Student: I'd like to begin with the surface this antibody Fv covers on its target, a phage tail assembly chaperone from an unclassified Pleomorphomonas, or possibly one domain of it.

Target: MSPGLHLYFDAFADLDKDRPIGLGGIGAIPFTSIDAYARRLGIDAPDDFRMFMQLIQHMDAVLIDDFRRRRPPEK

Starting design: VH: QVQLVQSGAEVKKPGASVKVSCRASGYTFGLVFYHWVRQAPGQGLEWMGWSLSGSPITNYTQKFQGRVTLTTDTSINTAYMELSRLRPDDTAVYYCARTVLTPDGGDYLDPWGQGTLVTVSS VL: QSVLTQPPSASGSPGQSVTISCTGTSNDVGIIDHVSWYQHHPGKAPKLMIYEVSKRPSGVPDRFSGSKSGNTASLTVSGLQAEDEADYYCNSVSKFLTWVFGGGTKLTVL

This is the structural model for those sequences.
Amino acid sequence: MSPGLHLYFDAFADLDKDRPIGLGGIGAIPFTSIDAYARRLGIDAPDDFRMFMQLIQHMDAVLIDDFRRRRPPEK
Amino acid sequence: QVQLVQSGAEVKKPGASVKVSCRASGYTFGLVFYHWVRQAPGQGLEWMGWSLSGSPITNYTQKFQGRVTLTTDTSINTAYMELSRLRPDDTAVYYCARTVLTPDGGDYLDPWGQGTLVTVSS
Amino acid sequence: QSVLTQPPSASGSPGQSVTISCTGTSNDVGIIDHVSWYQHHPGKAPKLMIYEVSKRPSGVPDRFSGSKSGNTASLTVSGLQAEDEADYYCNSVSKFLTWVFGGGTKLTVL
Repeated sequence: MSPGLHLYFDAFADLDKDRPIGLGGIGAIPFTSIDAYARRLGIDAPDDFRMFMQLIQHMDAVLIDDFRRRRPPEK
Repeated sequence: QVQLVQSGAEVKKPGASVKVSCRASGYTFGLVFYHWVRQAPGQGLEWMGWSLSGSPITNYTQKFQGRVTLTTDTSINTAYMELSRLRPDDTAVYYCARTVLTPDGGDYLDPWGQGTLVTVSS
Repeated sequence: QSVLTQPPSASGSPGQSVTISCTGTSNDVGIIDHVSWYQHHPGKAPKLMIYEVSKRPSGVPDRFSGSKSGNTASLTVSGLQAEDEADYYCNSVSKFLTWVFGGGTKLTVL
């Protein structure tokens, strides 16, 4: 996995596979999944992990919002 | 074809703060990082940090930690850099620049703003 | 903790080729894999010339090329022209999303 922004995109793509799925759609990527992934990358210092987690969660929120927009309106 | 347009030159006294704006024109798809880079007279380019558009997430070099604050206002497509406790050696041209995260995107800075001269003198 | 080292100057005559080096430290494995090159004429904004070591953005002439070998990235300017006289900076990014510039190389066209 290359360093830089691609690292975070690749991490998000991998973590996308580890989300809960239910009747109302897709759920958020679990904190425990993000934590485990960061540990494999050697992202250990609290401030570095916070940035990693926040970036993943931001991408996740964008994807979930996009998924909801693509569903037909309730009418 | 996104353009970054920065606010005008500033003259400040030591101890003051400065806030430089960087307005993006046009539509941008993807996650947008606004970088701030400065060049003091006779010096090279120095990266200061980035902010993620529409988010409080930031990253600063240790040199500027505690003195720099990077923010965005998505309603007017504008990024801001505020530098406090100014010293004469903060005299520099300050540039904003953009990185967009896409599946095919890179880690490069493109486009750049035109630069803002900040002069700190008594 | 990555540092990018460039020679402070380089020169060539019109029509010749010049190569500018950018050497990384061994402390950040793969930092050279993400090198971008920027051309900076005084009074203007920096311009992206090369990204991801060797890729050229649209509108950059093919006489600008990038490569790497070992822990060194290189920018080669062939068919040197007067307008190529500028400062050139390499730049890269760490896994902690910190960007760093090399010290810059002043290219003089003789």

Tutor: It is a largely hydrophobic patch. The target's N-terminal loop, with P3 and G4, leads into a helix bearing L5, H6, Y8 and F9. Nearby lie L41 and a helical stretch presenting D48, M51, Q54, L55, H58 and M59. I'll mark antibody residues VH or VL, numbered sequentially along each chain; unmarked residues are the target's. All the structures and outcomes here come from a prediction model, with no measurement of binding behind them.

Student: Each mutant is built on the current lead and compared with it, beginning with the starting design. What does VL W99I do?

Tutor: It ranks worse, so the tryptophan stays. From CDR-L3, its broad ring rests against L5, whereas isoleucine makes no consistent contact with the target. VH F33 also loses L5, and hydrogen bonds from VH D107 to the L5 backbone and from the VL K95 backbone to Y8 disappear. The ring may help hold the whole arrangement around L5 together.

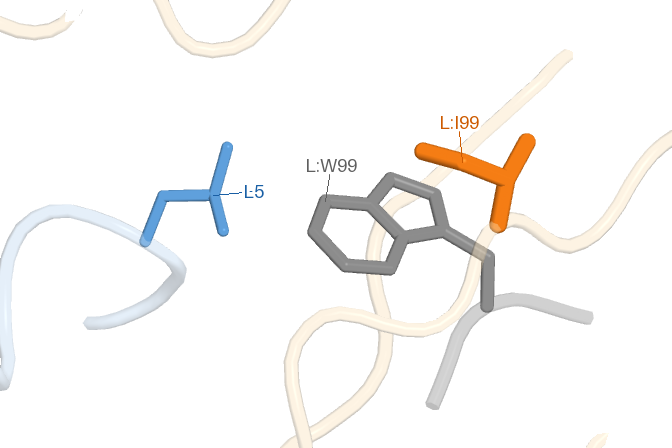
VL W99I beside target L5, with the old side chain in gray, the new one in orange and the target's residues in blue. The close-ups each come from a single predicted structure, whose polar contacts are dashed; the text counts only contacts that most of the models share.

Student: What about VL H34F, in CDR-L1?

Tutor: It ranks about level with the current lead and isn't adopted. Histidine lies against S2 and P3 and hydrogen-bonds to the P3 backbone. Phenylalanine cannot make that bond, but touches P3 and H6. Either the exchange is even, or the bond contributes little.

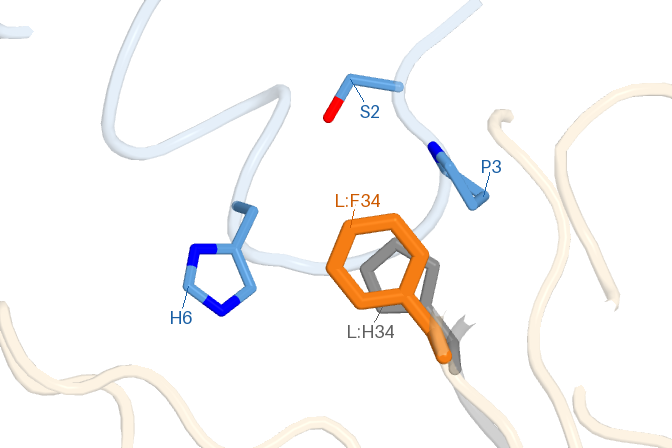
VL H34F with target S2, P3 and H6.

Student: And VH I57L, in CDR-H2?

Tutor: The calculation has no real preference, so isoleucine remains. Both side chains sit against Q54 and L55. They share size and hydrophobicity, and this spot apparently accepts either branching pattern.

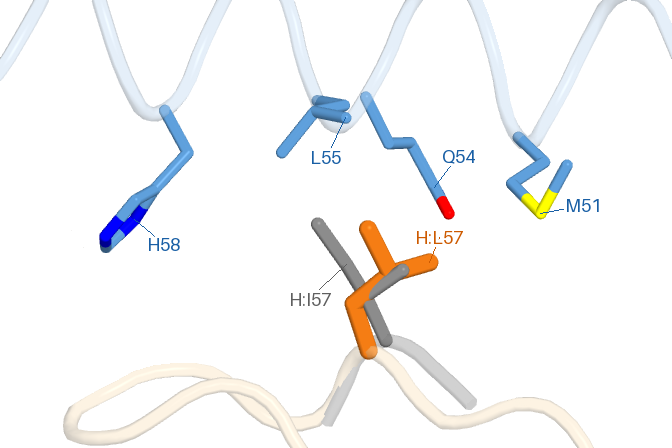
VH I57L with target M51, Q54, L55 and H58.

Student: How does VL L97F fare?

Tutor: It is far less likely to bind, by the model, and is discarded. This CDR-L3 leucine nestles among G4, L5, Y8 and M51, bridging the two helical regions. With phenylalanine, the model cannot place the antibody reliably, so there are no new contacts to interpret. I infer that a larger, rigid ring fits this space poorly.

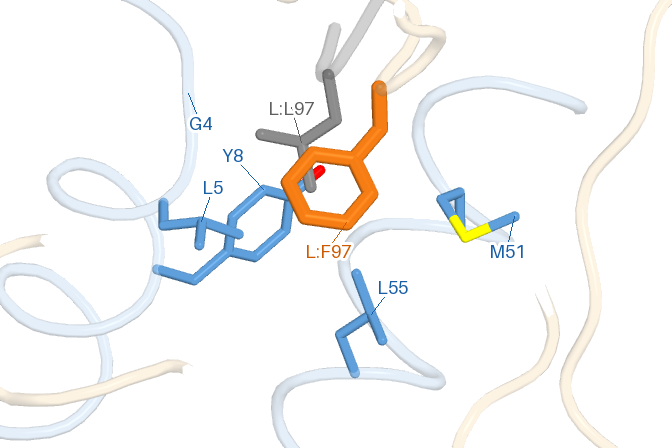
VL L97F with target G4, L5, Y8, M51 and L55.

Student: What happens with VL E52G, in CDR-L2?

Tutor: The ranking hardly moves, and glutamate is retained. It only grazes H6, and glycine has no lasting contact. VL L97 loses G4 and VL W99 loses L5 as well, without an evident penalty. In this design, the glutamate seems to add little.

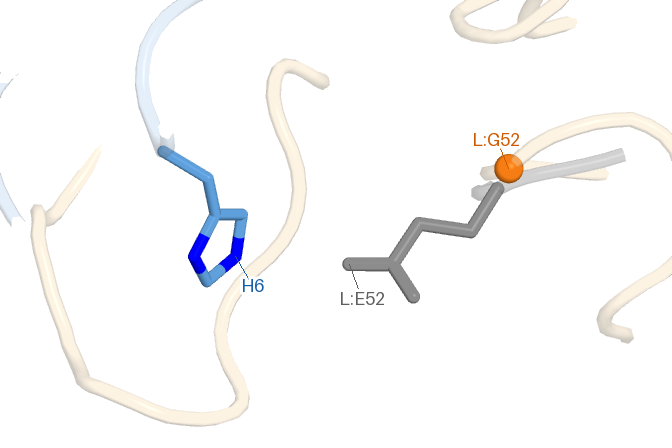
VL E52G with target H6.

Student: And VH G105L, in CDR-H3?

Tutor: It too ranks about the same, leaving the current lead in place. This position hydrogen-bonds to H6 through its backbone, which leucine still does, and the added side chain finds no target contact. VL H34 loses its contact with S2 and its bond to the P3 backbone, another hint that those are dispensable.

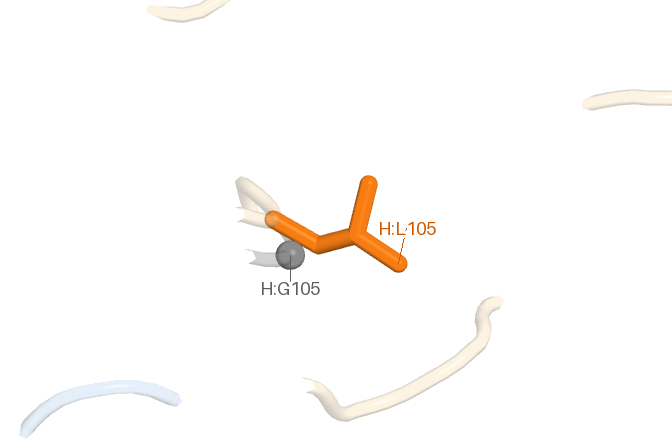
Close-up of VH G105L, with no target residue near enough to be drawn.

Student: What does VH T102S do in the same loop?

Tutor: It is favored by the calculation and becomes the current lead. Threonine has no stable contact with the target, and serine just brushes F9. The neighboring VH L101 now reaches M59, while VL H34 gives up its bond to the P3 backbone. Removing threonine's methyl group may let the loop settle better against the hydrophobic patch, so the benefit is probably indirect.

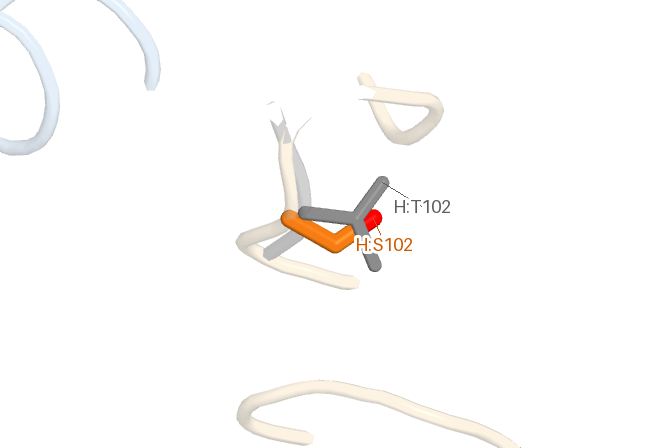
Close-up of VH T102S, with no target residue near enough to be drawn.

Student: And the same exchange nearby, VH T99S?

Tutor: That mutant ranks worse, so we keep this threonine. In the current lead it touches L5 only lightly, as does serine in the mutant. Elsewhere, VL H34 loses a hydrogen bond to S2. Those differences don't explain the result well. Perhaps the methyl group supports the base of CDR-H3.

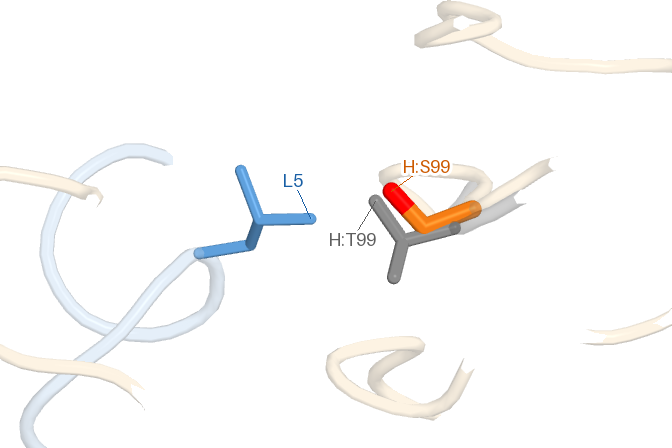
VH T99S beside target L5.

Student: How about VH F33P, in CDR-H1?

Tutor: It is strongly disfavored by the calculation and is dropped. Phenylalanine spans L5 and L55, a hydrophobic ring against leucines from both helical regions. The proline mutant yields no trustworthy arrangement of the complex. Proline has much less reach and constrains the backbone, and either could disturb a close fit here.

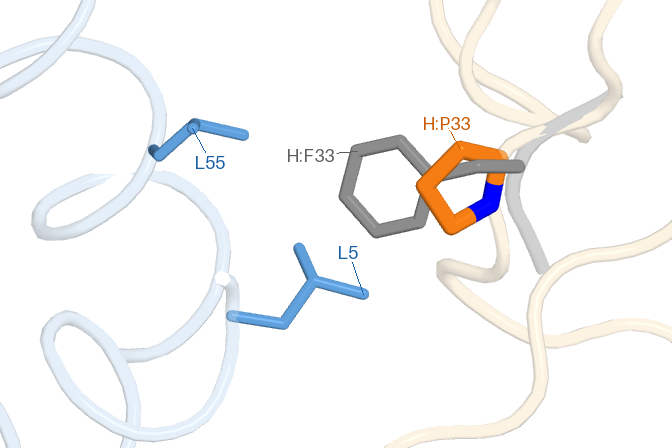
VH F33P overlaid on the earlier design's pose, with target L5 and L55.

Student: What does VL H34D give?

Tutor: This mutant is more likely to bind, by the model, and takes over as the current lead, with VH T102S still in it. Just before the mutation, histidine contacts S2, P3 and H6, hydrogen-bonding to S2 and H6. Aspartate keeps only the P3 contact. However, VL E52 now hydrogen-bonds to H6, and VH D107 adds close contact with L5.

The smaller side chain may leave room for those neighbors to engage. That would fit the neutral result for phenylalanine, which keeps a ring here, though size and charge aren't separated.

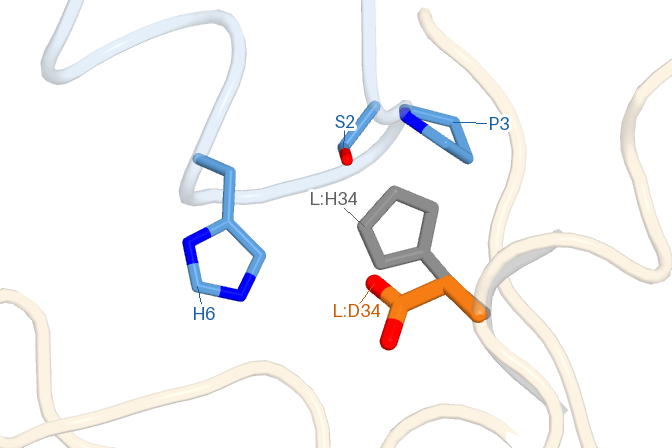
VL H34D with target S2, P3 and H6.

Student: And VH L31F, in CDR-H1?

Tutor: It ranks better and is carried forward in the current lead. Leucine lies against H58 and M59; phenylalanine keeps both and extends to V62. This end of the patch seems to have room for a larger side chain, letting the ring cover more nonpolar surface along the helix.

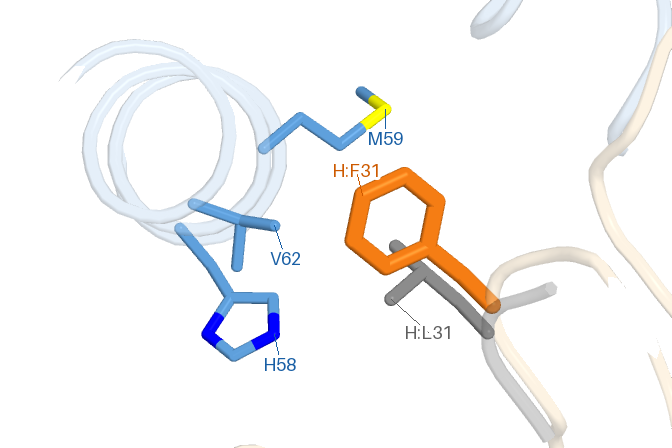
VH L31F with target H58, M59 and V62.

Student: What is the effect of VL V93Q, in CDR-L3?

Tutor: The mutant ranks much worse, so valine stays. Valine sits snugly against G4, whose lack of a side chain permits a close approach. Glutamine only skims P3, G4 and L5. VH S55 gains contact with H58, but VH W50 loses L55, VL D34 loses P3, and the VL K95 backbone loses its bond to Y8. A longer, polar side chain probably unsettles the fit across the interface.

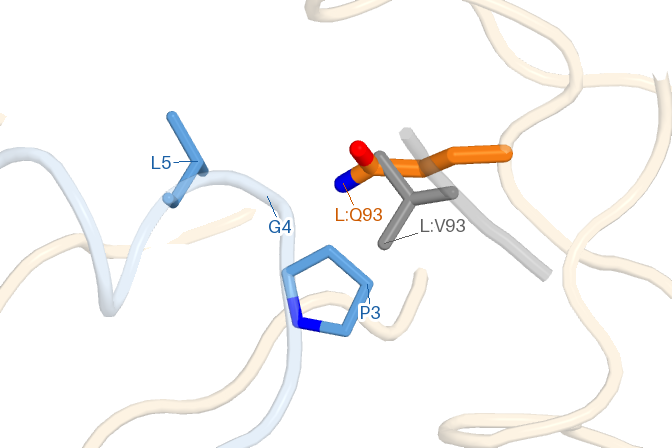
VL V93Q with target P3, G4 and L5.

Student: How does VL L97W turn out?

Tutor: It is heavily disfavored by the calculation, and leucine is kept. Tryptophan retains G4, Y8 and M51, reaches L7, I43, D48 and F52, and hydrogen-bonds to Y8 and the P3 backbone. VH T99 also meets L5, and VH D107 bonds to the H6 backbone.

Yet position 97 loses L5, VH L101 loses M59, VL D34 loses P3, and the VL K95 bond to Y8 goes. Together with the phenylalanine mutant, this suggests that a bulky ring displaces a fit that leucine suits. A longer contact list need not mean a better design.

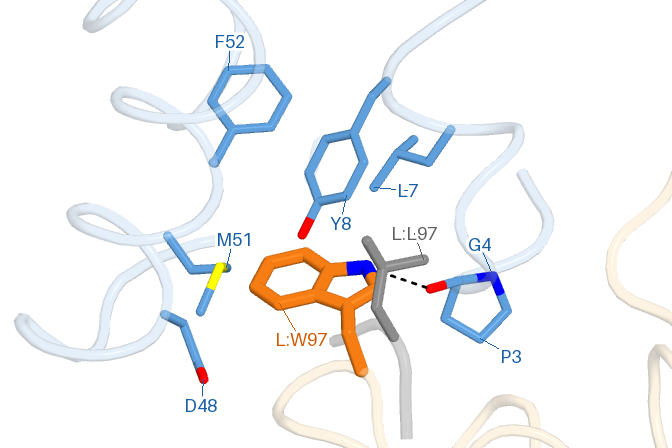
VL L97W with target P3, G4, L7, Y8, D48, M51 and F52.

Student: What about VH D107Y, in CDR-H3?

Tutor: The model makes it much less likely to bind, so aspartate remains. Aspartate touches G4 and L5 and hydrogen-bonds to the L5 backbone. Tyrosine keeps the L5 contact and a bond to that backbone, but loses G4. Around it, VH F33 and VH L101 lose L5, and VH W50 loses L55. New contacts, from VH F31 to F9, VL E52 to L5 and VL L97 to L55, evidently don't compensate.

The ring may crowd its neighbors. A short acidic side chain also suits the start of a helix, where backbone NH groups need partners.

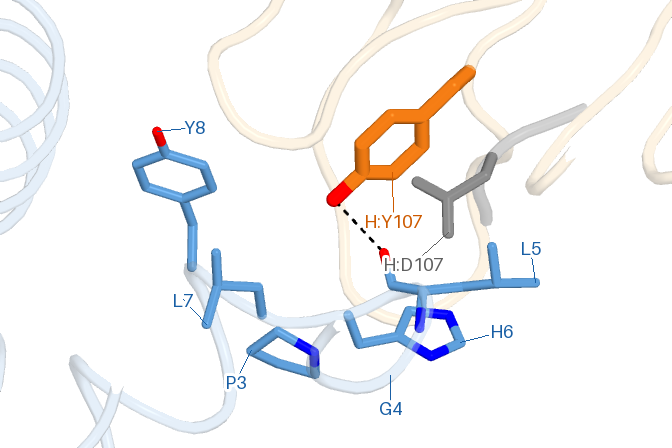
VH D107Y with target P3, G4, L5, H6, L7 and Y8.

Student: And VH F33Y?

Tutor: It ranks far worse, and the current lead stands. Tyrosine contacts L5 and L55 just as phenylalanine does, so the contacts don't account for the drop. The extra hydroxyl may be cramped or lack a partner among the leucines. With proline also disfavored, this position appears to need a closely matched nonpolar shape.

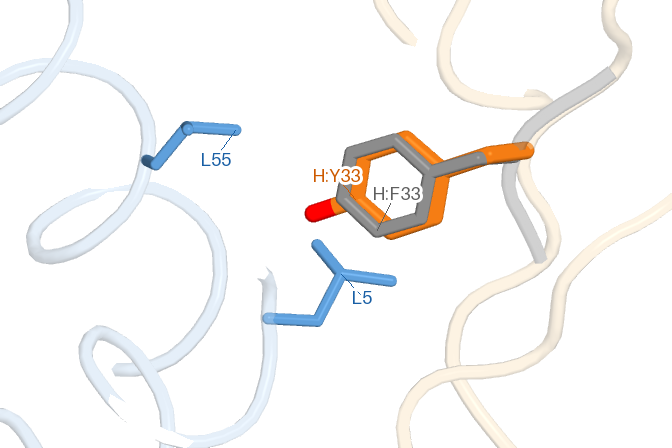
VH F33Y with target L5 and L55.

Student: Which design comes out best overall?

Tutor: The one combining VH T102S, VL H34D and VH L31F. It ranks far better than the starting design, and its interface is predicted with confidence.

Final design: VH: QVQLVQSGAEVKKPGASVKVSCRASGYTFGFVFYHWVRQAPGQGLEWMGWSLSGSPITNYTQKFQGRVTLTTDTSINTAYMELSRLRPDDTAVYYCARTVLSPDGGDYLDPWGQGTLVTVSS VL: QSVLTQPPSASGSPGQSVTISCTGTSNDVGIIDDVSWYQHHPGKAPKLMIYEVSKRPSGVPDRFSGSKSGNTASLTVSGLQAEDEADYYCNSVSKFLTWVFGGGTKLTVL

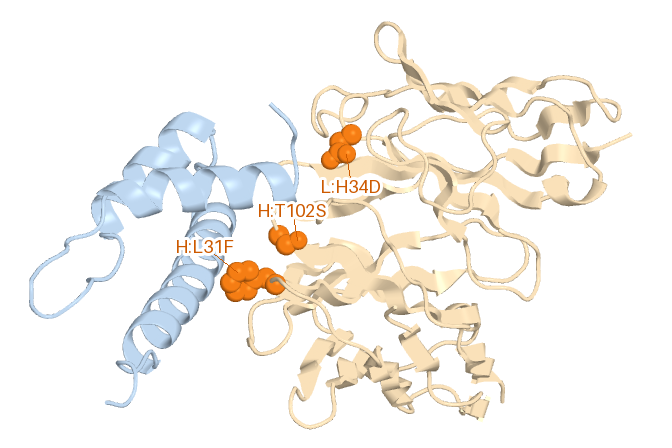
The whole final complex, with the target in pale blue, the binder in pale orange and side chains that differ from the start as orange spheres.

Student: So what does this target want from a binder?

Tutor: The predictions favor a close hydrophobic fit around L5 and across to M51 and L55. That means phenylalanine at VH 33, leucine at VL 97, tryptophan at VL 99, and compact valine at VL 93 against G4. VH 57 accepts isoleucine or leucine, while VH 31 benefits from a ring reaching V62. VH W50, VH L101, VL K95 and VL F96 also line the modelled interface, though no mutation tests them.

Near the target's N-terminus, the model prefers aspartate at VH 107 and VL 34, with VL E52 then bonding to H6. Within CDR-H3, it favors serine at VH 102 but threonine at VH 99.

The predictions argue against bulky rings at VL 97 or VH 107, a long polar side chain at VL 93, a smaller one at VL 99, and proline or even an added hydroxyl at VH 33. Extra bulk is favored at the V62 edge, while the center does best with the shapes it already has.